# Reading a nanobody interface with SecB

The target is preprotein translocase subunit SecB from Erwiniaceae, a bacterial chaperone involved in protein export. The sequence used may represent just one domain.

Target sequence: MPFEVIKFLVIDFSLSPTKDTTKSGKDFDMDVSSSMDFNADNGTDFRIKMTLKLHKGGEFLFKATQMAIVRGDKVSVEDVDAAAKDIPVRSILYPYLRAFTLSTLKTAGYNDVIVPVALLDAAK

The binder is a 123-residue nanobody (VHH), numbered straight along the chain rather than by an antibody scheme.

Starting sequence: QVQLVETGGGLVQAGGSLRLSCVASGGTSIIDWVGWFRQAPGKERDFVAGIMWNKNMTYYQDSVKGRFTISRDNAKNTVYLQMNSLKPEDTAVYYCKASWDDPSRGGERQAVWGRGTLVTVSS

A model of the two together, with the target as the first chain:
Amino acid sequence: MPFEVIKFLVIDFSLSPTKDTTKSGKDFDMDVSSSMDFNADNGTDFRIKMTLKLHKGGEFLFKATQMAIVRGDKVSVEDVDAAAKDIPVRSILYPYLRAFTLSTLKTAGYNDVIVPVALLDAAK
Amino acid sequence: QVQLVETGGGLVQAGGSLRLSCVASGGTSIIDWVGWFRQAPGKERDFVAGIMWNKNMTYYQDSVKGRFTISRDNAKNTVYLQMNSLKPEDTAVYYCKASWDDPSRGGERQAVWGRGTLVTVSS
Repeated sequence: MPFEVIKFLVIDFSLSPTKDTTKSGKDFDMDVSSSMDFNADNGTDFRIKMTLKLHKGGEFLFKATQMAIVRGDKVSVEDVDAAAKDIPVRSILYPYLRAFTLSTLKTAGYNDVIVPVALLDAAK
Repeated sequence: QVQLVETGGGLVQAGGSLRLSCVASGGTSIIDWVGWFRQAPGKERDFVAGIMWNKNMTYYQDSVKGRFTISRDNAKNTVYLQMNSLKPEDTAVYYCKASWDDPSRGGERQAVWGRGTLVTVSS
């Protein structure tokens, strides 16, 4: 299914200092999650949000959310699982969110941050 | 064979909360997507929310976004739908659907449905 990216921006972020080292036992934890909203009114648009959370124990908590609107062929509500699976969310959103994260953290004085170039999946 | 059992339905007042569970059994390693659909009396089945089985990605119908949350417990082969701020228009039978690409059939998309669980939201 061909698709077009209509809109693309970071809609929210926060950076807070922290001294919390609990639960990680690590210097560095990253979580990336995504969600899609289906527009039932037109049946062609998915609103995608990707949220990156980055915790460096004893230094900072960072969170950023990026939004995109992707337009494709009209989809019935019962076929949303098949249609949504074909949208390459990670390829579309992650590189830009990674760049935003690195730029923001380095500009804020956190120079020792590593954000992976690609997201690795569990086996699938 | 993959089987799905929904639980957690019931009667609740508007503004209340319920958590639905969908327990998958029987050959579940092939599942790549699980989601919730609902059917109100006299209406067609509608999409509610879904989640990728092995990726951190969720899907929502606009009408439930911000009120409903889908999640997964890998240890229990269970997908949850947390429904908050319930409204009378959320009254429906809620069905769980699991789906996958079947490699033995050229990658044809396959699905199984649960029996459903009734949610009634009174005003």

The site on the target includes a strand running from D31 to F38, helical residues between V80 and R90, and the tail from D121 to K124. All structures and outcomes here are computed, with the interface judged from predicted complexes and nothing measured. Each round edits the parent sequence, the best design so far, and only an improvement replaces it. Edited positions always belong to the binder.

## 1. Positions 56 and 59

Would N to H at position 56 plus Y to F at position 59, both in CDR2, strengthen the binder's grip? The starting design has no reliable placement on the target, so neither residue has known partners.

Prediction: No, binding stays roughly where it was. The variant cannot be placed reliably either, leaving no contacts to interpret. Neither edit is kept.

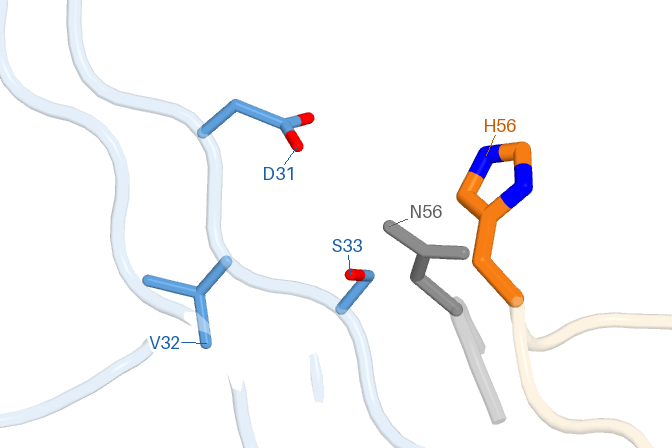
N to H at position 56 near target D31, V32 and S33, with the old side chain gray, the new one orange and target residues blue. Here and below, any dashes link polar atoms that lie close in one sampled model; the text follows the consensus of the predictions, so the two can differ.

## 2. Position 59

Is there any binding penalty from Y to T at position 59? This CDR2 tyrosine has no established contacts.

Prediction: None; it's a bonus. A credible complex appears, with T59 resting against target M36 and F46. A compact, β-branched residue may fit beside the target strand more easily than an aromatic ring. The edit enters the parent sequence.

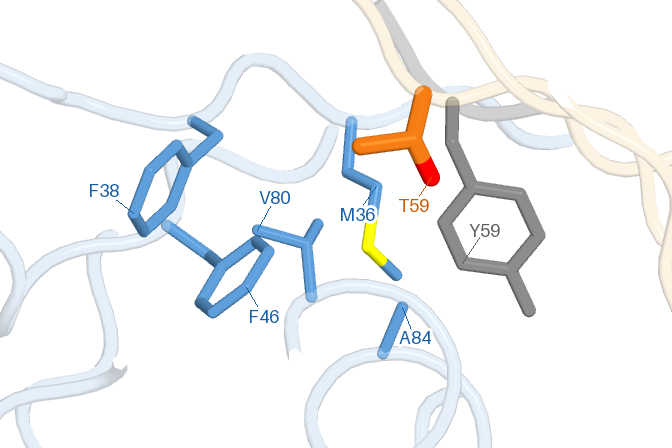
Y to T at position 59, with target M36, F38, F46, V80 and A84.

## 3. Position 32

Say we engineer D to E at position 32, where the CDR1 aspartate lies against target K85. Gain, loss, or no real change in binding?

Prediction: Loss. The model no longer settles on a binding position. The charge is unchanged, so the extra length may be awkward in this particular parent sequence, though the contacts do not show why.

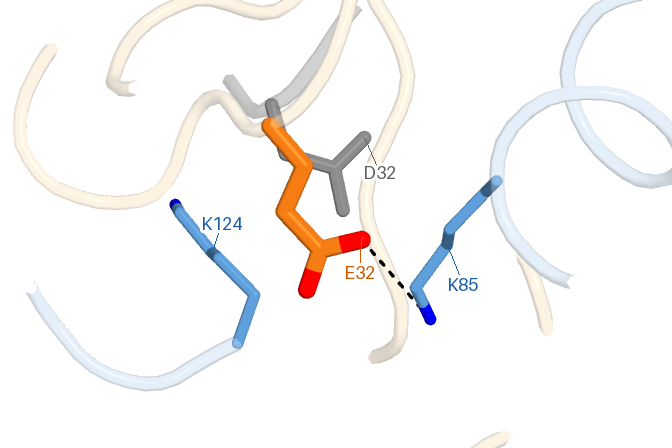
D to E at position 32, with target K85 and K124.

## 4. Position 55

Does K to R at position 55 make the association less stable? This CDR2 lysine has no lasting contact with the target.

Prediction: No, stability is about the same. R55 only grazes target K85 and D121, probably too lightly to matter. The lysine stays.

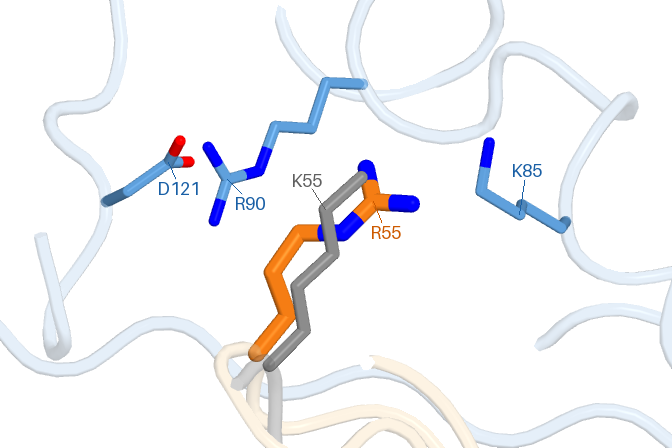
K to R at position 55, with target K85, R90 and D121.

## 5. Positions 30 and 57

Would a variant with I to R at position 30 and M to E at position 57 bind more weakly than the parent sequence, or more strongly? I30 in CDR1 has no regular partner, while M57 in CDR2 nestles against target S34, M36 and V89.

Prediction: More strongly, most likely. E57 forms a salt bridge with target R90, and R30 remains without a partner. Binder N54 gains a backbone hydrogen bond with target A122, and binder K55 now lies against R90 despite their like charges. The salt bridge is a plausible cause, but the edits are not tested apart. Both are carried forward.

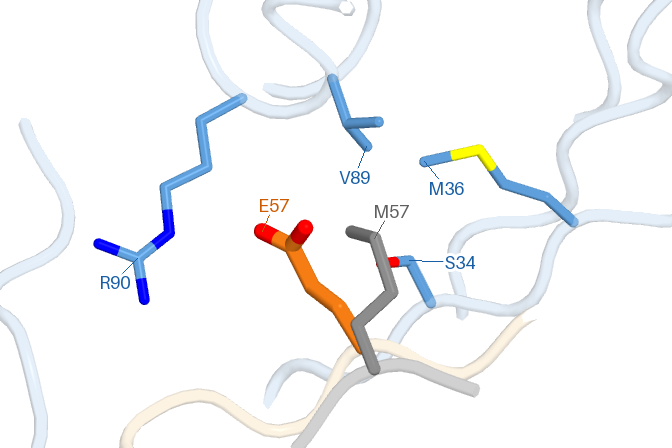
M to E at position 57, with target S34, M36, V89 and R90.

## 6. Positions 58 and 99

Would T to N at position 58 plus S to G at position 99 tighten the grip? T58 in CDR2 pairs its backbone with target S34 and M36 and hydrogen-bonds to S35. S99 in CDR3 hydrogen-bonds to target D81.

Prediction: No, it weakens the grip greatly, and no dependable complex emerges. Asparagine favors strands less than threonine, and glycine has no hydroxyl to offer D81. Either edit could be responsible.

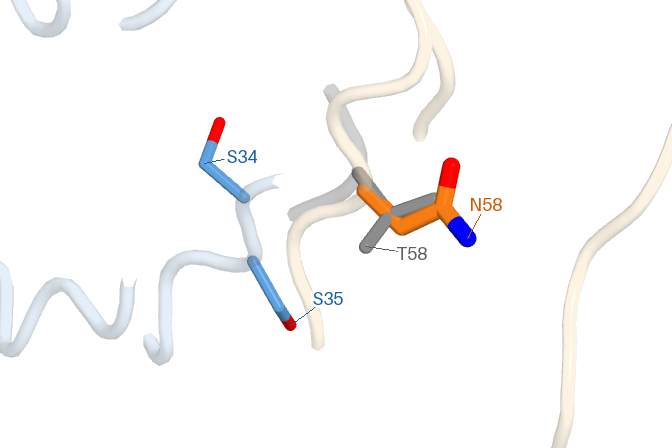
T to N at position 58, overlaid on the parent's pose, with target S34 and S35.

## 7. Positions 54 and 58

Any binding penalty from N to Y at position 54 with T to V at position 58? The backbone of N54 in CDR2 bonds to target A122, while T58 bonds to the target strand at S34, S35 and M36.

Prediction: Yes, a heavy penalty, with the binder's placement now uncertain. Valine keeps threonine's shape but lacks its hydroxyl, and tyrosine may crowd the target's tail. Their effects cannot be separated.

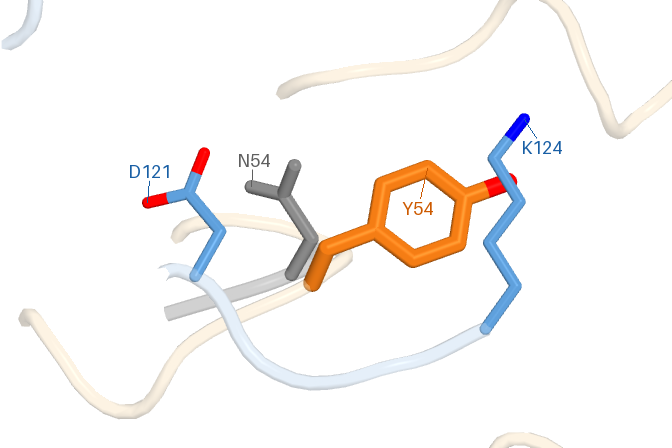
N to Y at position 54, overlaid on the parent's pose, with target D121 and K124.

## 8. Positions 32 and 109

Say we introduce D to Y at position 32 and R to E at position 109. D32 now has a salt bridge with target K85, and R109 in CDR3 has one with target D81 while sitting near the like-charged K85. Gain, loss, or no real change?

Prediction: A large loss. The model finds no convincing arrangement. Neither salt bridge can survive these edits, and E109 would face an acidic residue, so both may contribute.

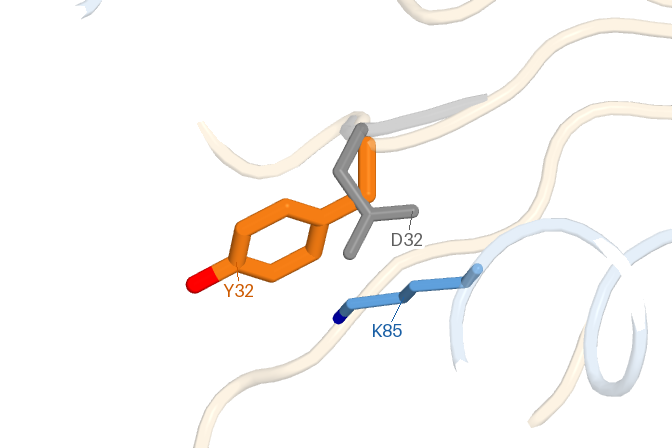
D to Y at position 32, overlaid on the parent's pose, with target K85.

## 9. Position 32

Does D to N at position 32 destabilize the association? The aspartate touches target K85 and pairs with its charge.

Prediction: Yes, association becomes less stable. N32 only brushes K85. Binder R109 loses its bridge to target D81 and gains contact with A82, binder T59 leaves target F46, and binder K65 approaches the like-charged target K49. Since asparagine is nearly aspartate's size, the missing charge is the likely cause.

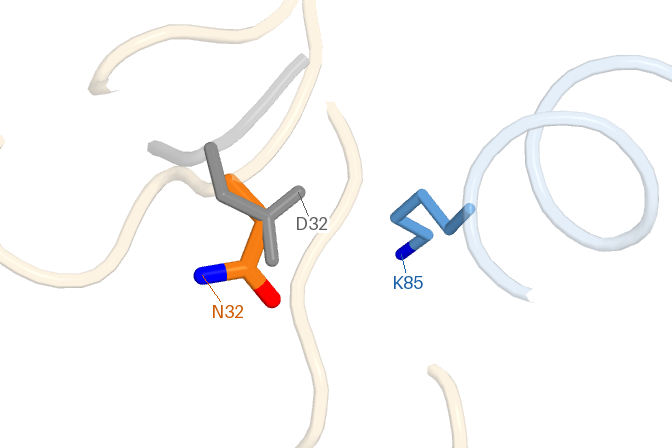
D to N at position 32, with target K85.

## 10. Position 57

Would Y in place of E at position 57 give weaker or stronger binding than the parent sequence? E57 holds a salt bridge with target R90.

Prediction: Much weaker, most likely. The binder has no clear seat on the target. Tyrosine cannot supply the negative charge, and its ring may also be too bulky here.

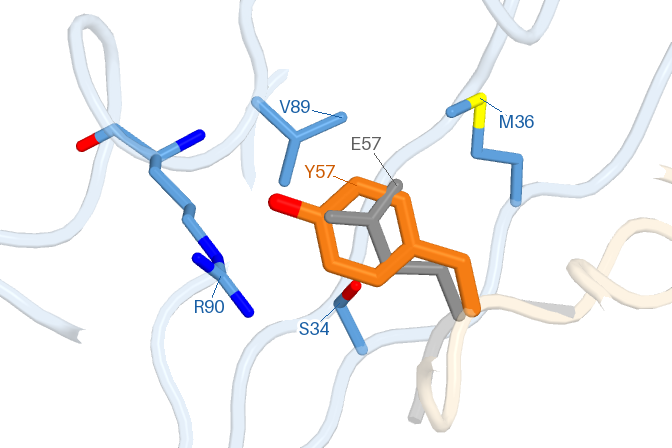
E to Y at position 57, overlaid on the parent's pose, with target S34, M36, V89 and R90.

## 11. Position 97

Would K to L at position 97 strengthen the grip? This CDR3 lysine forms a salt bridge with target D81 and a hydrogen bond to the backbone of target E78.

Prediction: No, it weakens the grip sharply, and the modelled complex becomes unreliable. Leucine can make neither interaction, which probably leaves this acidic patch short of a partner.

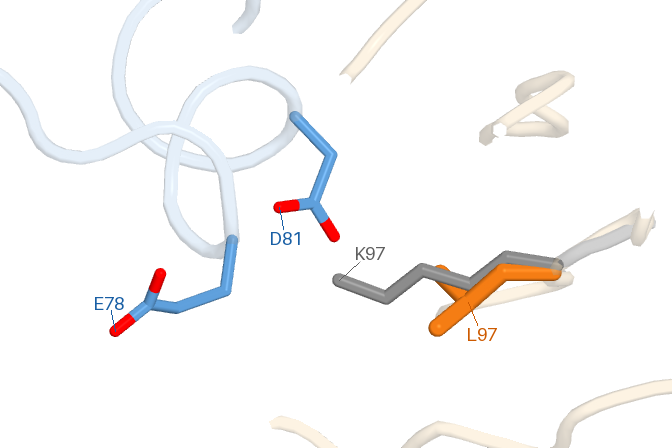
K to L at position 97, overlaid on the parent's pose, with target E78 and D81.

## 12. Positions 32 and 55

Any binding penalty from combining D to E at position 32 with K to R at position 55? D32 bridges to target K85, and K55 lies against the like-charged target R90.

Prediction: None; it's a bonus. E32 keeps the K85 salt bridge, and R55 stays beside R90 while also reaching target D121. In the binder's framework, Q61 trades a hydrogen bond to the target A40 backbone for contact with F38, D62 bonds to target N39, and K65 nears target K49. Binder T59 loses target F46.

Singly, these edits were predicted to hurt (round 3) or do little (round 4), but that was before R30 and E57 arrived. The gain may depend on that new background or on the pairing. Both edits join the parent sequence.

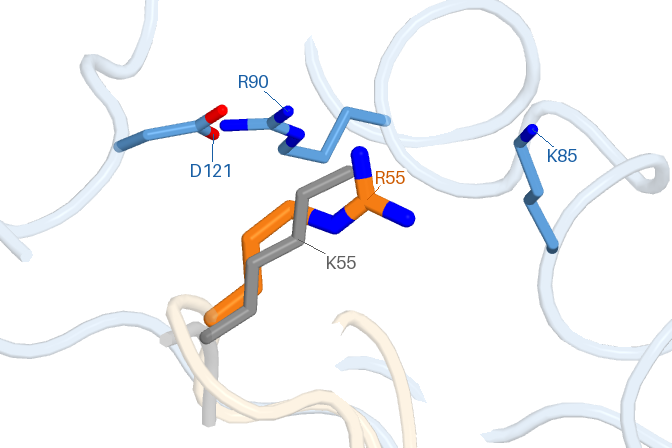
K to R at position 55, with target K85, R90 and D121.

## 13. Position 29

Say we put in S to K at position 29, a CDR1 residue whose backbone hydrogen-bonds to target K124. Gain, loss, or no real change?

Prediction: No real change. K29 makes the same bond, which presumably cares little about the side chain. The serine is retained.

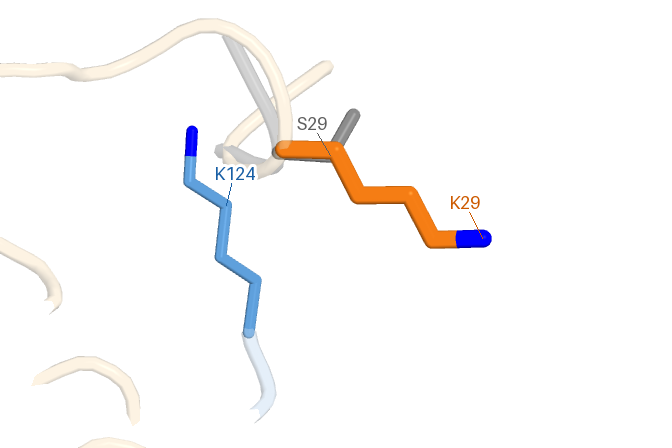
S to K at position 29, with target K124.

## 14. Positions 30 and 59

Does R to P at position 30 with T to V at position 59 make the association less stable? R30 makes no consistent contact, and T59 rests on target M36.

Prediction: Yes, far less stable. P30 has no partner either, and V59 touches both M36 and F46. However, binder F47 and Q61 lose target F38, and binder D62 loses its bond to target N39. Proline may distort CDR1, or valine may shift the neighboring framework; the pair leaves this unresolved.

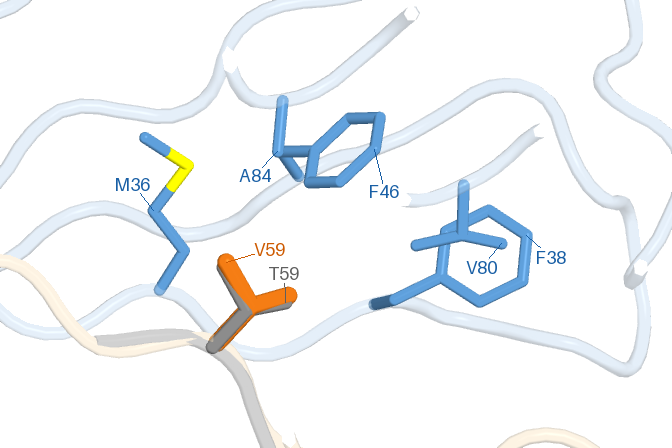
T to V at position 59, with target M36, F38, F46, V80 and A84.

## 15. Position 57

Would E to T at position 57 bind more weakly than the parent sequence, or more strongly? The glutamate's partner is still target R90.

Prediction: Far more weakly, most likely. T57 touches target S34, and the salt bridge is gone. Binder T59 regains target F46, but E32 loses its close fit against target K85, and N54 and T58 each lose a hydrogen bond, to target A122 and S34 respectively. Small threonine and large tyrosine both fare badly in the predictions, which points to the charge.

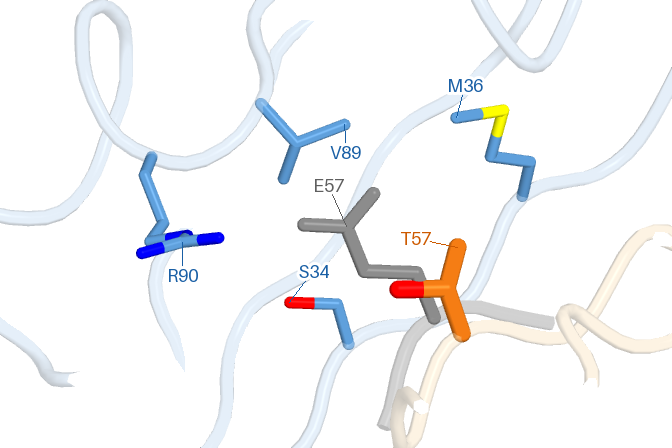
E to T at position 57, with target S34, M36, V89 and R90.

## 16. Position 109

Would R to L at position 109 improve the grip? R109 bridges to target D81, touches A82 and sits close to the positive K85.

Prediction: No, it weakens the grip severely, leaving no trustworthy placement. Any relief from repulsion with K85 seems to be outweighed by losing the D81 salt bridge.

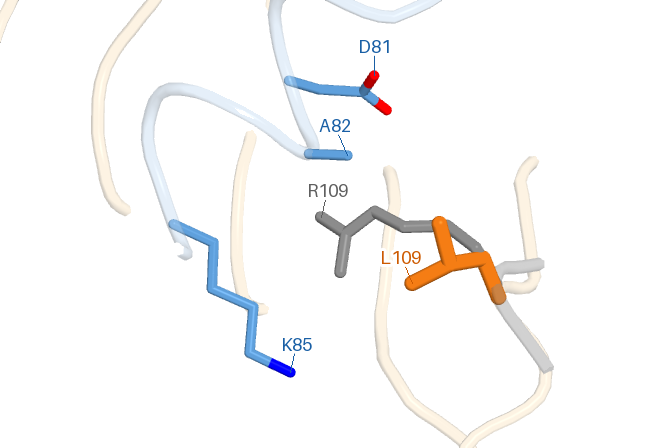
R to L at position 109, overlaid on the parent's pose, with target D81, A82 and K85.

## 17. Positions 32 and 58

Any binding penalty from E to W at position 32 with T to L at position 58? E32 pairs with target K85. T58 makes backbone bonds with target S34 and M36, plus a further hydrogen bond to the S34 backbone.

Prediction: Yes, a large one, and the binding position is unresolved. The edits remove a charge and a hydroxyl while adding bulk, and any of these could matter.

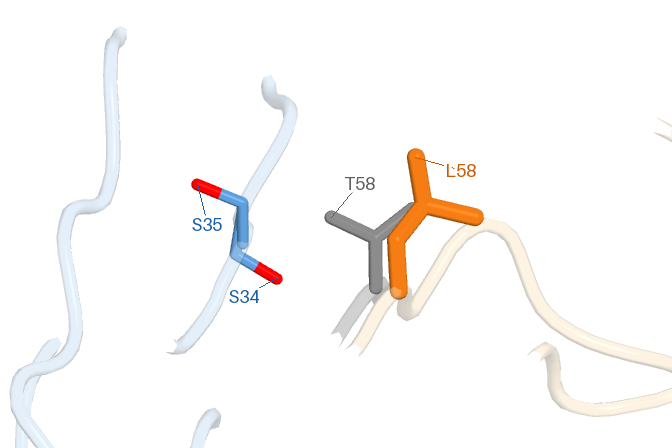
T to L at position 58, with target S34 and S35.

## 18. Positions 57 and 99

Say we combine E to T at position 57 with S to N at position 99. E57 bridges to target R90, and S99 hydrogen-bonds to target D81. Gain, loss, or no real change?

Prediction: A large loss, with no well-defined complex. T57 alone already carries a heavy predicted cost, so this says little about N99.

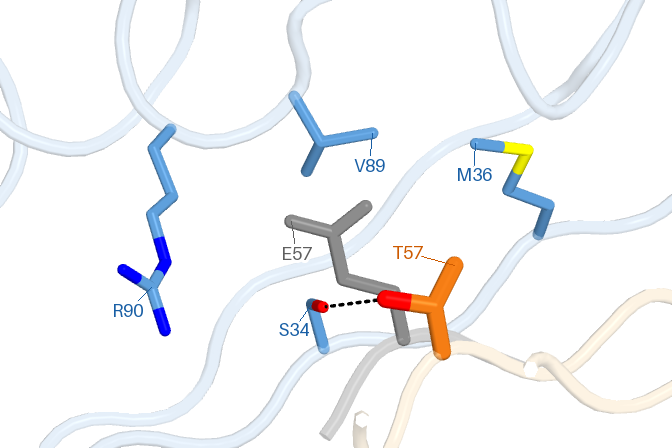
E to T at position 57, with target S34, M36, V89 and R90.

## What this target wants from a binder

The best design comes from round 12 and differs from the start by R30, E32, R55, E57 and T59. Its predicted binding is far better than the starting design's, although the modelled interface is only moderately confident.

Final sequence: QVQLVETGGGLVQAGGSLRLSCVASGGTSRIEWVGWFRQAPGKERDFVAGIMWNRNETTYQDSVKGRFTISRDNAKNTVYLQMNSLKPEDTAVYYCKASWDDPSRGGERQAVWGRGTLVTVSS

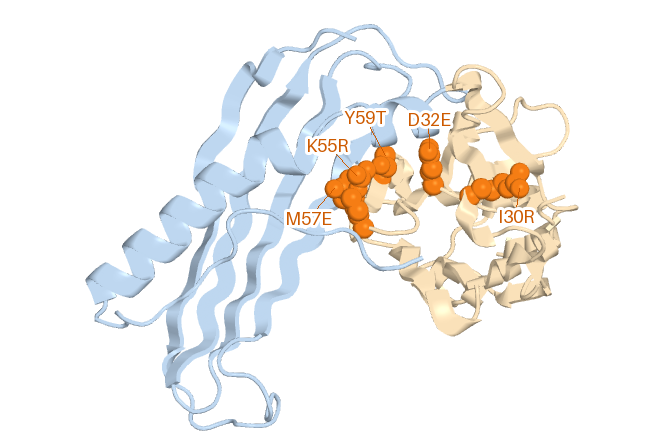
The whole final complex, with the target pale blue, the binder pale orange and the side chains that differ from the start as orange spheres.

The predictions favor matched charges along the target's helical surface. Target R90 wants an acid at binder position 57. Target K85 wants one at position 32, with aspartate or glutamate preferred according to the background, and also pairs with binder D101. Target D81 is best served by positive side chains at 97 and 109, with a hydrogen bond from binder S99.

They also favor backbone pairing between binder N56, T58, Y60 and D62 and the target strand from S34 to F38. Compact threonine suits position 59, and threonine looks the safest choice at 58, although every replacement there comes with a second edit. Binder W33, F37 and F47 cover target V80 in the model, but their importance is untested.

The main thing to avoid is exchanging a salt-bridging residue for a neutral one, even a similarly shaped one. Position 29 tolerates lysine with no predicted benefit, and proline at 30 with valine at 59 is disfavored as a pair. Conservative edits at 32 and 55 are worth judging afresh whenever the surrounding interface changes.